The target was the flagellar basal-body rod protein FlgB.

Target sequence: MNTQTQSIFDLAPKRLEWLATRQKVVAENIANADVAGFRAKDIESFASYLDSAAMTGVLPTAEVTEAKVNWSEDMSGNNVVLEEQIMEANATAGQFKIAANLYRKAHDMLQTVSGRR

Starting minibinder: MSIDERLDEIERRLGRNPSRRERRELYRELLAVLNEAFREKDLEPPFEDDDEVEEAIESMMSQDPAEVMRRIRELVEIIDEIAALRR

In silico complex, binder last:
Amino acid sequence: MNTQTQSIFDLAPKRLEWLATRQKVVAENIANADVAGFRAKDIESFASYLDSAAMTGVLPTAEVTEAKVNWSEDMSGNNVVLEEQIMEANATAGQFKIAANLYRKAHDMLQTVSGRR
Amino acid sequence: MSIDERLDEIERRLGRNPSRRERRELYRELLAVLNEAFREKDLEPPFEDDDEVEEAIESMMSQDPAEVMRRIRELVEIIDEIAALRR
Repeated sequence: MNTQTQSIFDLAPKRLEWLATRQKVVAENIANADVAGFRAKDIESFASYLDSAAMTGVLPTAEVTEAKVNWSEDMSGNNVVLEEQIMEANATAGQFKIAANLYRKAHDMLQTVSGRR
Repeated sequence: MSIDERLDEIERRLGRNPSRRERRELYRELLAVLNEAFREKDLEPPFEDDDEVEEAIESMMSQDPAEVMRRIRELVEIIDEIAALRR
């Protein structure tokens, strides 16, 4: 369990960057769902990403690797399950919107209290 | 005393028609309560610097006290959700 304190201004860009990368990974999988031999890609967990970002002090790009799931392979060697990727795209977009709205609200409220310049 | 109870106490005291000096002290207490709410969620407090505290107090002095209290309560409510994004 990570007990270190975090600024919301540091956490927000990390969460949004991670979600943006996840969206790109899912979009690539969808775009290649009918390409022979294509292997679905996956992104590291957000927790792993946070650990990496904390060590570097910059906003790193999340690691992307081939997905380890092989059961869905079609006759062409493609293992993309399109319905699952579409569901993941929708979930990722929703999570991005929720996170962005929460951070925007928190930022605006803090600015109002502190006296915006 | 819970964060909510401390907020209720400050709001009650603001409603007693405090002097300008007393109102400034109540806002200083309000920022301390907000900082503690952030600490409870393992988030860095937003008003650690004396200059930031004084700037925020001056801003709140120029606003309707009821609106200040509403915004602070809303912020306390959403920091739980922000902290949850770390998982």

All structures and effects on binding described here were computed, and none has been tested in an experiment.

Variant 1, D42→N + L43→Y + E55→L + S59→Y in the binder, was disfavored by the calculation relative to the starting design. In the original binder loop, D42 made a backbone hydrogen bond with FlgB Q6 and L43 lay against FlgB I8. On helix 3, E55 only grazed the target, while S59 hydrogen-bonded to the backbone of FlgB T112, V113 and G115. Tyrosine may have been too long to replace that serine, but the variant could not be placed reliably, so its contacts were unknown.

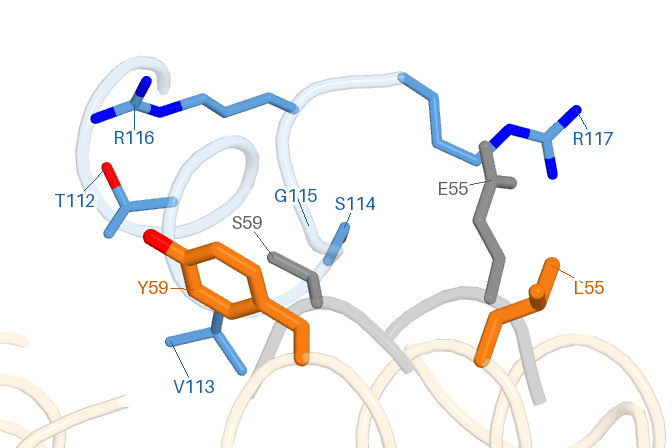
S59→Y and E55→L beside FlgB T112 to R117, with old side chains in gray, new ones in orange and target residues in blue. Each close-up shows one of several predicted models, with close polar atoms joined by dashes; the text follows the consensus of the predictions, so the two can differ.

Variant 2, F47→Y + E55→L + M60→Y + E81→I, had lower predicted affinity. In the incumbent, still the starting design, loop residue F47 covered FlgB L110, V113 and S114, M60 met FlgB V113, and E81 on helix 4 touched FlgB L102. No dependable complex emerged. The tyrosines may have brought hydroxyls into a mostly nonpolar patch, though neither was tested alone.

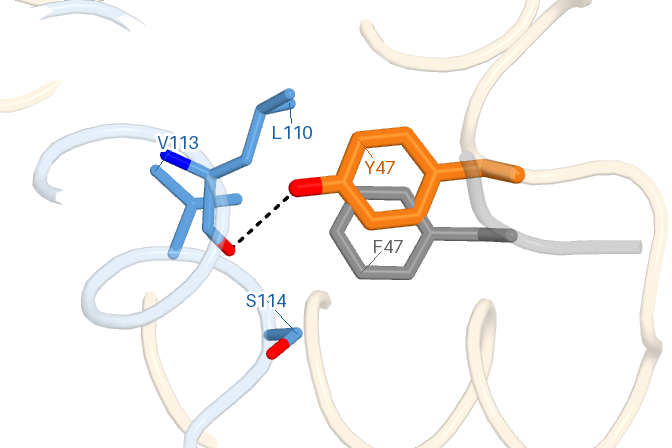
F47→Y with FlgB L110, V113 and S114.

Variant 3, E55→L + R71→F + L75→A, gave a large predicted loss. On helix 4, L75 had nestled among FlgB A106, M109 and L110, while R71 rested on FlgB T112. The new binding geometry was uncertain. Alanine plausibly left a hollow in that hydrophobic contact, although the other substitutions could have contributed.

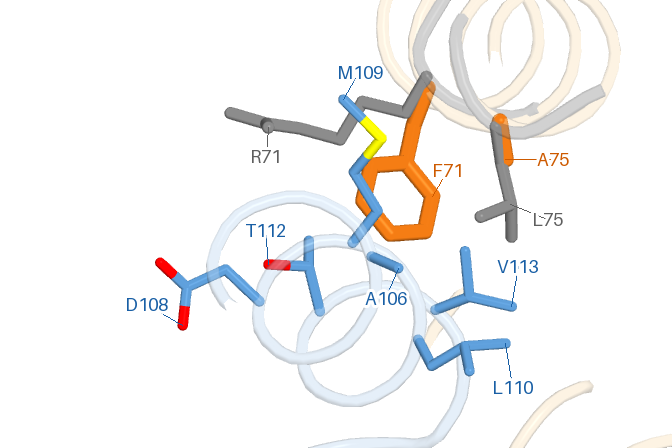
R71→F and L75→A, overlaid on the incumbent's pose, near FlgB A106, M109, L110 and T112.

Variant 4, the single substitution E44→F, was disfavored by the calculation. Loop residue E44 had paired its backbone with that of FlgB Q6 and leaned on FlgB S7. An aromatic ring may have suited these polar neighbors poorly, but there was no trustworthy pose to confirm it.

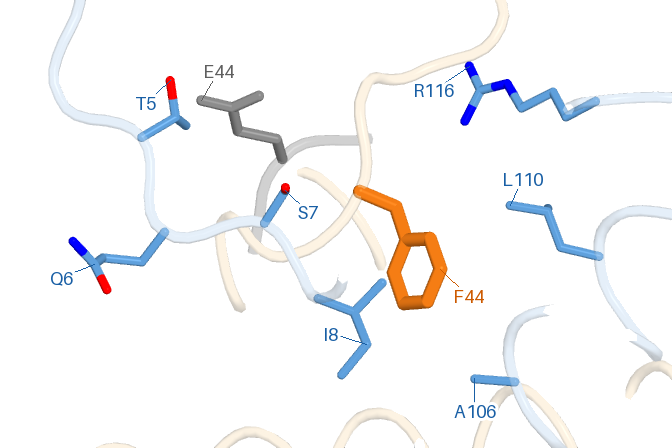
E44→F with FlgB T5 to I8, A106, L110 and R116.

For variant 5, L34→E + L43→V + S59→F + L85→W, predicted affinity was much lower. L34 on helix 2 had brushed FlgB L110, and L85 on helix 4 had contacted FlgB A99 and Y103. The variant put a charge near a nonpolar surface, shortened the side chain facing FlgB I8, removed the S59 hydroxyl and enlarged position 85. With its placement unresolved, any of these could have been responsible.

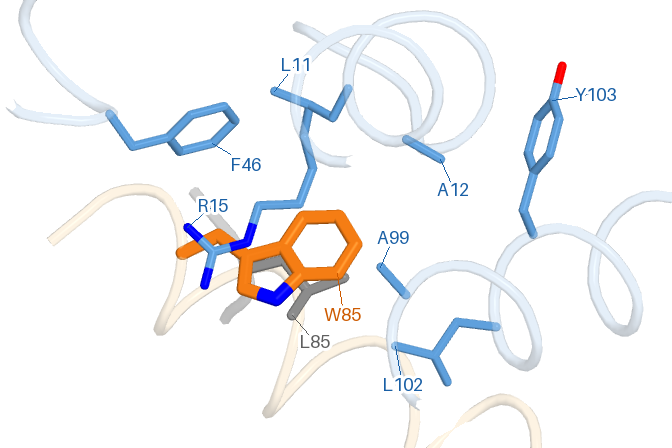
L85→W among FlgB R15, A99, L102 and Y103.

Variant 6, P46→M + F47→Q + I78→V, produced a predicted loss. P46 and F47 had both pressed against FlgB L110, and I78 on helix 4 against FlgB L102, K105 and M109. The calculation settled on no clear arrangement. Losing the proline's rigidity and the neighboring aromatic surface may have loosened the binder loop.

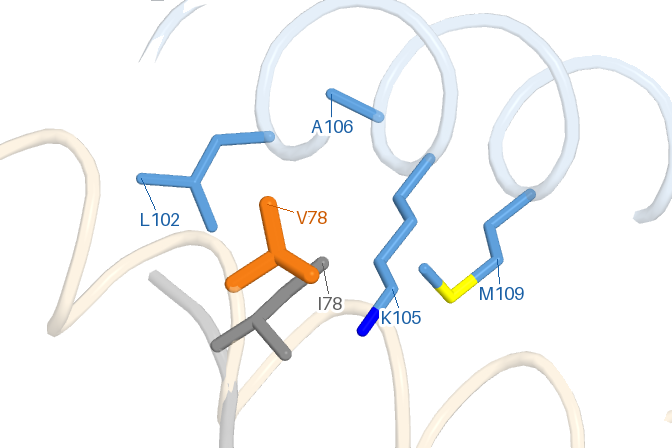
I78→V facing FlgB L102, K105, A106 and M109.

Variant 7, E74→A, left predicted affinity essentially unchanged. Alanine on helix 4 touched FlgB M109 as glutamate had, suggesting that the carboxylate added little. Elsewhere, L85 lost contact with FlgB Y103. The substitution was not carried forward.

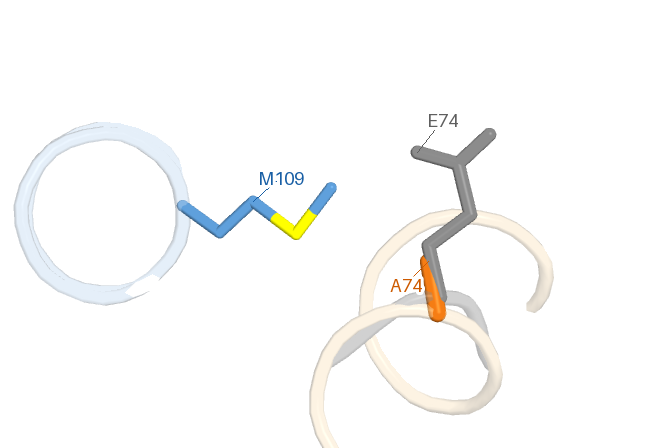
E74→A next to FlgB M109.

Variant 8, L43→V + E44→P + E48→M + L85→A, was strongly disfavored by the calculation. Its contacts could not be assigned with confidence. Proline lacks a backbone NH and might have disturbed the pairing with FlgB Q6, while the smaller residues at 43 and 85 offered less surface to FlgB I8, A99 and Y103. Loop residue E48 had made no persistent target contact.

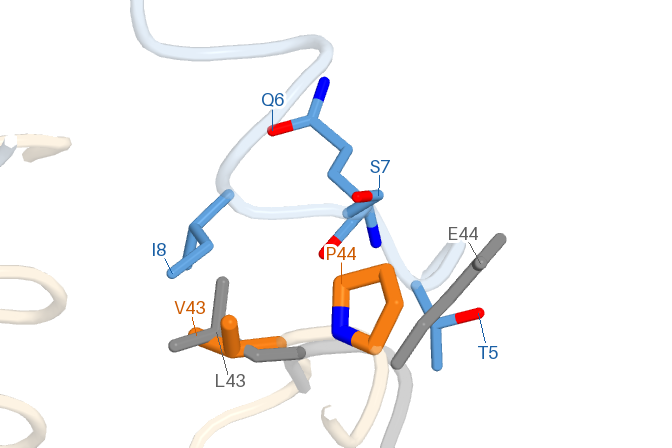
E44→P and L43→V, superimposed on the incumbent's pose, alongside FlgB T5 to I8.

With variant 9, D42→P + E44→L + R71→K + E81→Q, predicted affinity fell. The loop residues that had hydrogen-bonded to FlgB Q6 were replaced, along with helix 4 residues touching FlgB T112 and L102. A distorted or less polar loop was one possible cause, but the modeled complex was too uncertain to show it.

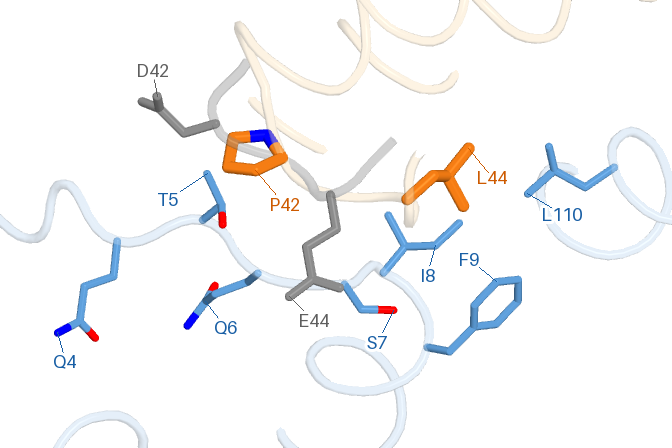
E44→L and D42→P, laid onto the incumbent's pose, near FlgB Q4 to F9.

Variant 10, Q63→N, gave a predicted loss. Q63, in the loop after helix 3, had hydrogen-bonded to the backbone of FlgB T112. Asparagine carries the same amide on a side chain one methylene shorter, so it may have failed to reach. This remained an inference, as no reliable pose was obtained.

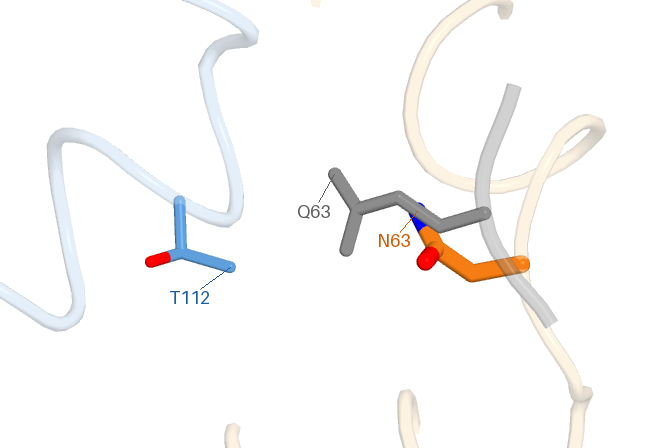
Q63→N beside FlgB T112.

Variant 11, E44→K, was favored by the calculation. Lysine kept the contact with FlgB S7, but the backbone hydrogen bonds from binder positions 42 and 44 to FlgB Q6 disappeared, so the contacts did not explain the gain. A positive charge may have eased repulsion within the acidic binder loop while keeping the position polar, unlike phenylalanine. This variant became the incumbent.

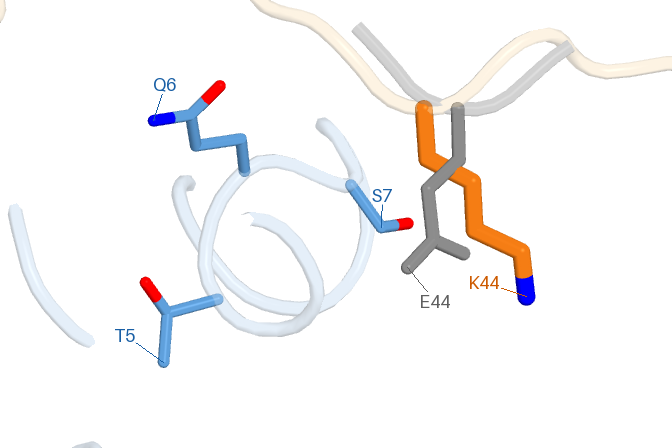
E44→K with FlgB T5, Q6 and S7.

Variant 12, L43→H + A56→L + E81→M, had much lower predicted affinity than the new incumbent. L43 had rested on FlgB I8 and E81 on FlgB L102, while A56 on helix 3 skimmed FlgB V113 and S114. The variant found no well-defined placement. Histidine may have been too polar for its site, or leucine too bulky where alanine had fitted.

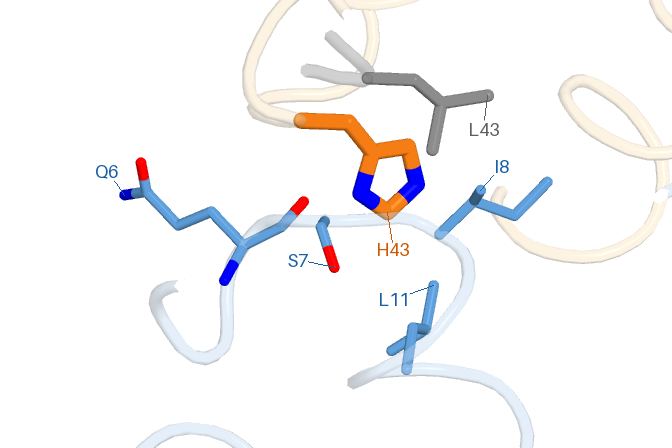
L43→H near FlgB Q6, S7, I8 and L11.

Variant 13, L43→F + E74→Q + E81→Q, had higher predicted affinity. F43 retained the contact with FlgB I8 and extended to FlgB L11. The glutamines at 74 and 81 still touched FlgB M109 and L102, respectively, while K44 lost contact with FlgB S7. Broader hydrophobic coverage by the ring was a plausible explanation, but removing negative charges beside nonpolar target residues could also have helped. All three substitutions joined K44 in the incumbent.

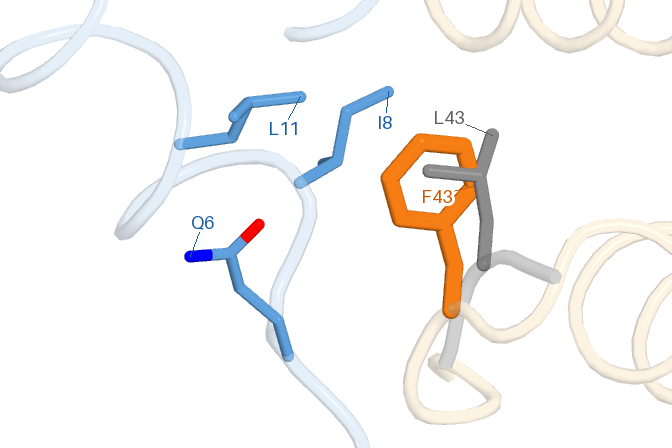
L43→F with FlgB Q6, I8 and L11.

Variant 14, L26→I + R71→L + I78→V + L85→F, brought a predicted gain. L71 stayed on FlgB T112 and added FlgB M109. V78 gave up FlgB K105 but kept target residues L102, A106 and M109. F85 lost a backbone hydrogen bond to FlgB R15, yet still lay against target residues R15, A99 and Y103 and now reached FlgB L102. Position 26 on helix 2 made no lasting target contact before or after. A better nonpolar fit along helix 4 was the likely reason, though no substitution was isolated. All four were carried forward.

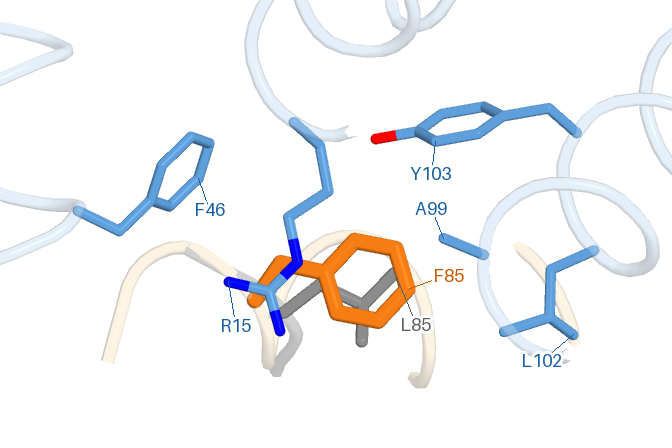
L85→F among FlgB R15, F46, A99, L102 and Y103.

Variant 15, E48→Q, was disfavored by the calculation. Neither side chain engaged the target consistently, and the only new contact was between binder I79 and FlgB I8. The contacts did not account for the loss, which might have reflected an indirect role of the loop's charge.

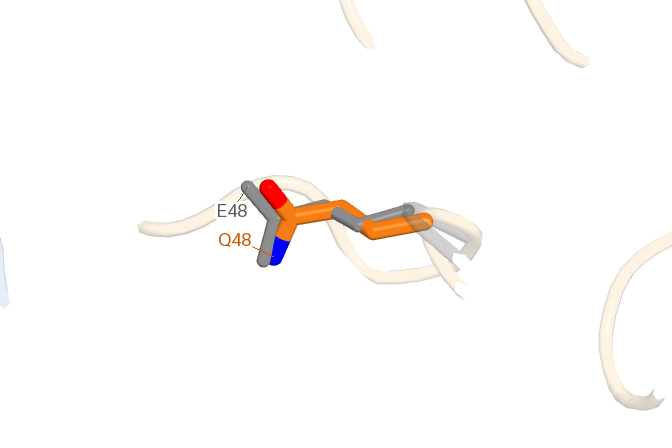
E48→Q, with no target residue close enough to be drawn.

Variant 16, F43→N + E52→D + A56→N, showed a large predicted loss. F43 had covered FlgB I8 and L11, A56 had sat against FlgB V113, and E52 on helix 3 had only just reached FlgB R116. The new pose was unreliable, but polar amides were probably poor partners for both hydrophobic patches.

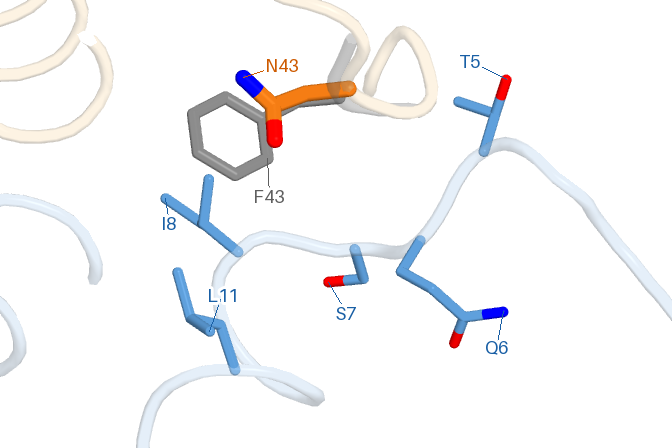
F43→N, overlaid on the incumbent's pose, near FlgB T5 to I8 and L11.

For variant 17, F47→A + Q63→R + F85→I, predicted affinity dropped sharply. A47 no longer engaged FlgB L110, V113 or S114. R63 touched FlgB T112 without the former hydrogen bond. I85 stayed on FlgB R15 and gained a backbone hydrogen bond to it, but lost target residues A99, L102 and Y103. Elsewhere, A56 picked up FlgB S114 and S59 lost its bond to FlgB G115. The missing aromatic contacts offered a likely explanation, inseparable here from the change at 63.

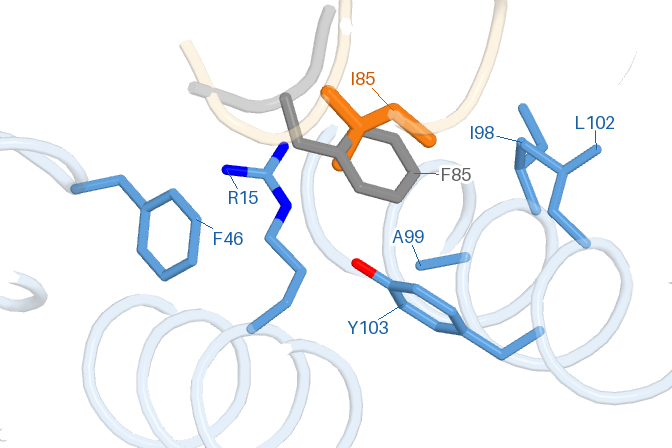
F85→I with FlgB R15, A99, L102 and Y103.

Variant 18, F47→L + F85→Q + R86→Y, was heavily disfavored by the calculation. Even the hydrophobic L47 held no stable target contact. Q85 made a backbone hydrogen bond to FlgB R15 but retained side-chain packing only with FlgB A99. Where R86 had touched FlgB L11 and L50, Y86 met FlgB L11, R15 and F46 and hydrogen-bonded to FlgB Y103.

Other contacts shifted too. K44 regained FlgB S7, and A56 and S59 reached FlgB S114, but F38 lost FlgB L110, A56 lost FlgB V113, and S59 lost its bond to FlgB T112. The new interactions apparently could not make up for those of the phenylalanines.

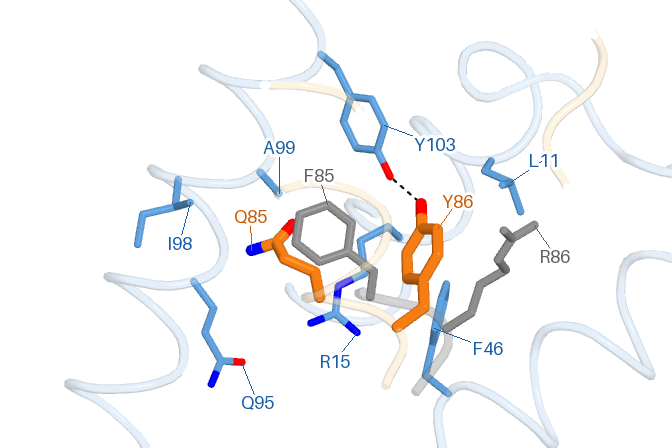
F85→Q and R86→Y among FlgB L11, R15, F46, A99 and Y103.

The best design overall was variant 14, with much higher predicted affinity than the start. It carried L26→I + L43→F + E44→K + R71→L + E74→Q + I78→V + E81→Q + L85→F.

Final sequence: MSIDERLDEIERRLGRNPSRRERREIYRELLAVLNEAFREKDFKPPFEDDDEVEEAIESMMSQDPAEVMRLIRQLVEVIDQIAAFRR

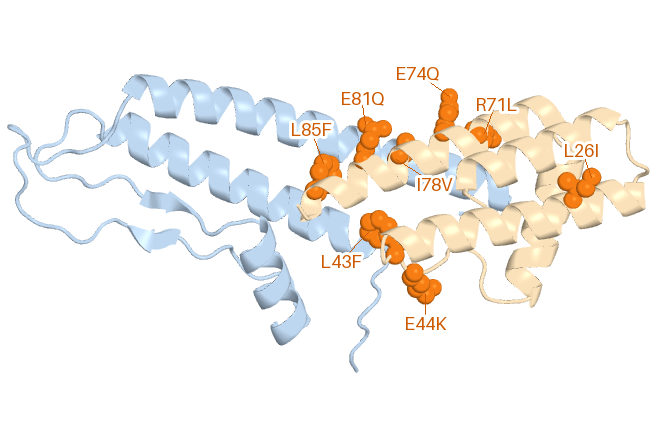
The whole final complex, with FlgB in pale blue, the binder in pale orange and side chains that differ from the start as orange spheres.

The predictions favored a binder that covered FlgB's nonpolar surfaces with phenylalanines: F43 on target I8 and L11, F47 on target L110, V113 and S114, and F85 on target R15, A99, L102 and Y103. Binder L71, L75, V78 and I82 lined the target helix from L102 to T112, supported by F38 and P46 at FlgB L110 and by A56, M60 and I72 at FlgB V113. The favored polar features were a short hydroxyl at binder position 59 and a glutamine at 63, both reaching the target backbone. Single substitutions supported lysine over glutamate or phenylalanine at 44, glutamate over glutamine at 48, and glutamine over asparagine at 63, while position 74 tolerated alanine.

The calculation disfavored variants that replaced F47, shortened L75, enlarged A56 or S59, introduced proline at 42 or 44, or put small or polar residues at 43 or 85. Tryptophan and isoleucine at 85 also appeared only in disfavored variants, suggesting that shape mattered as well as hydrophobicity. These cautions came from combined substitutions, so each was less certain than a result from a single change.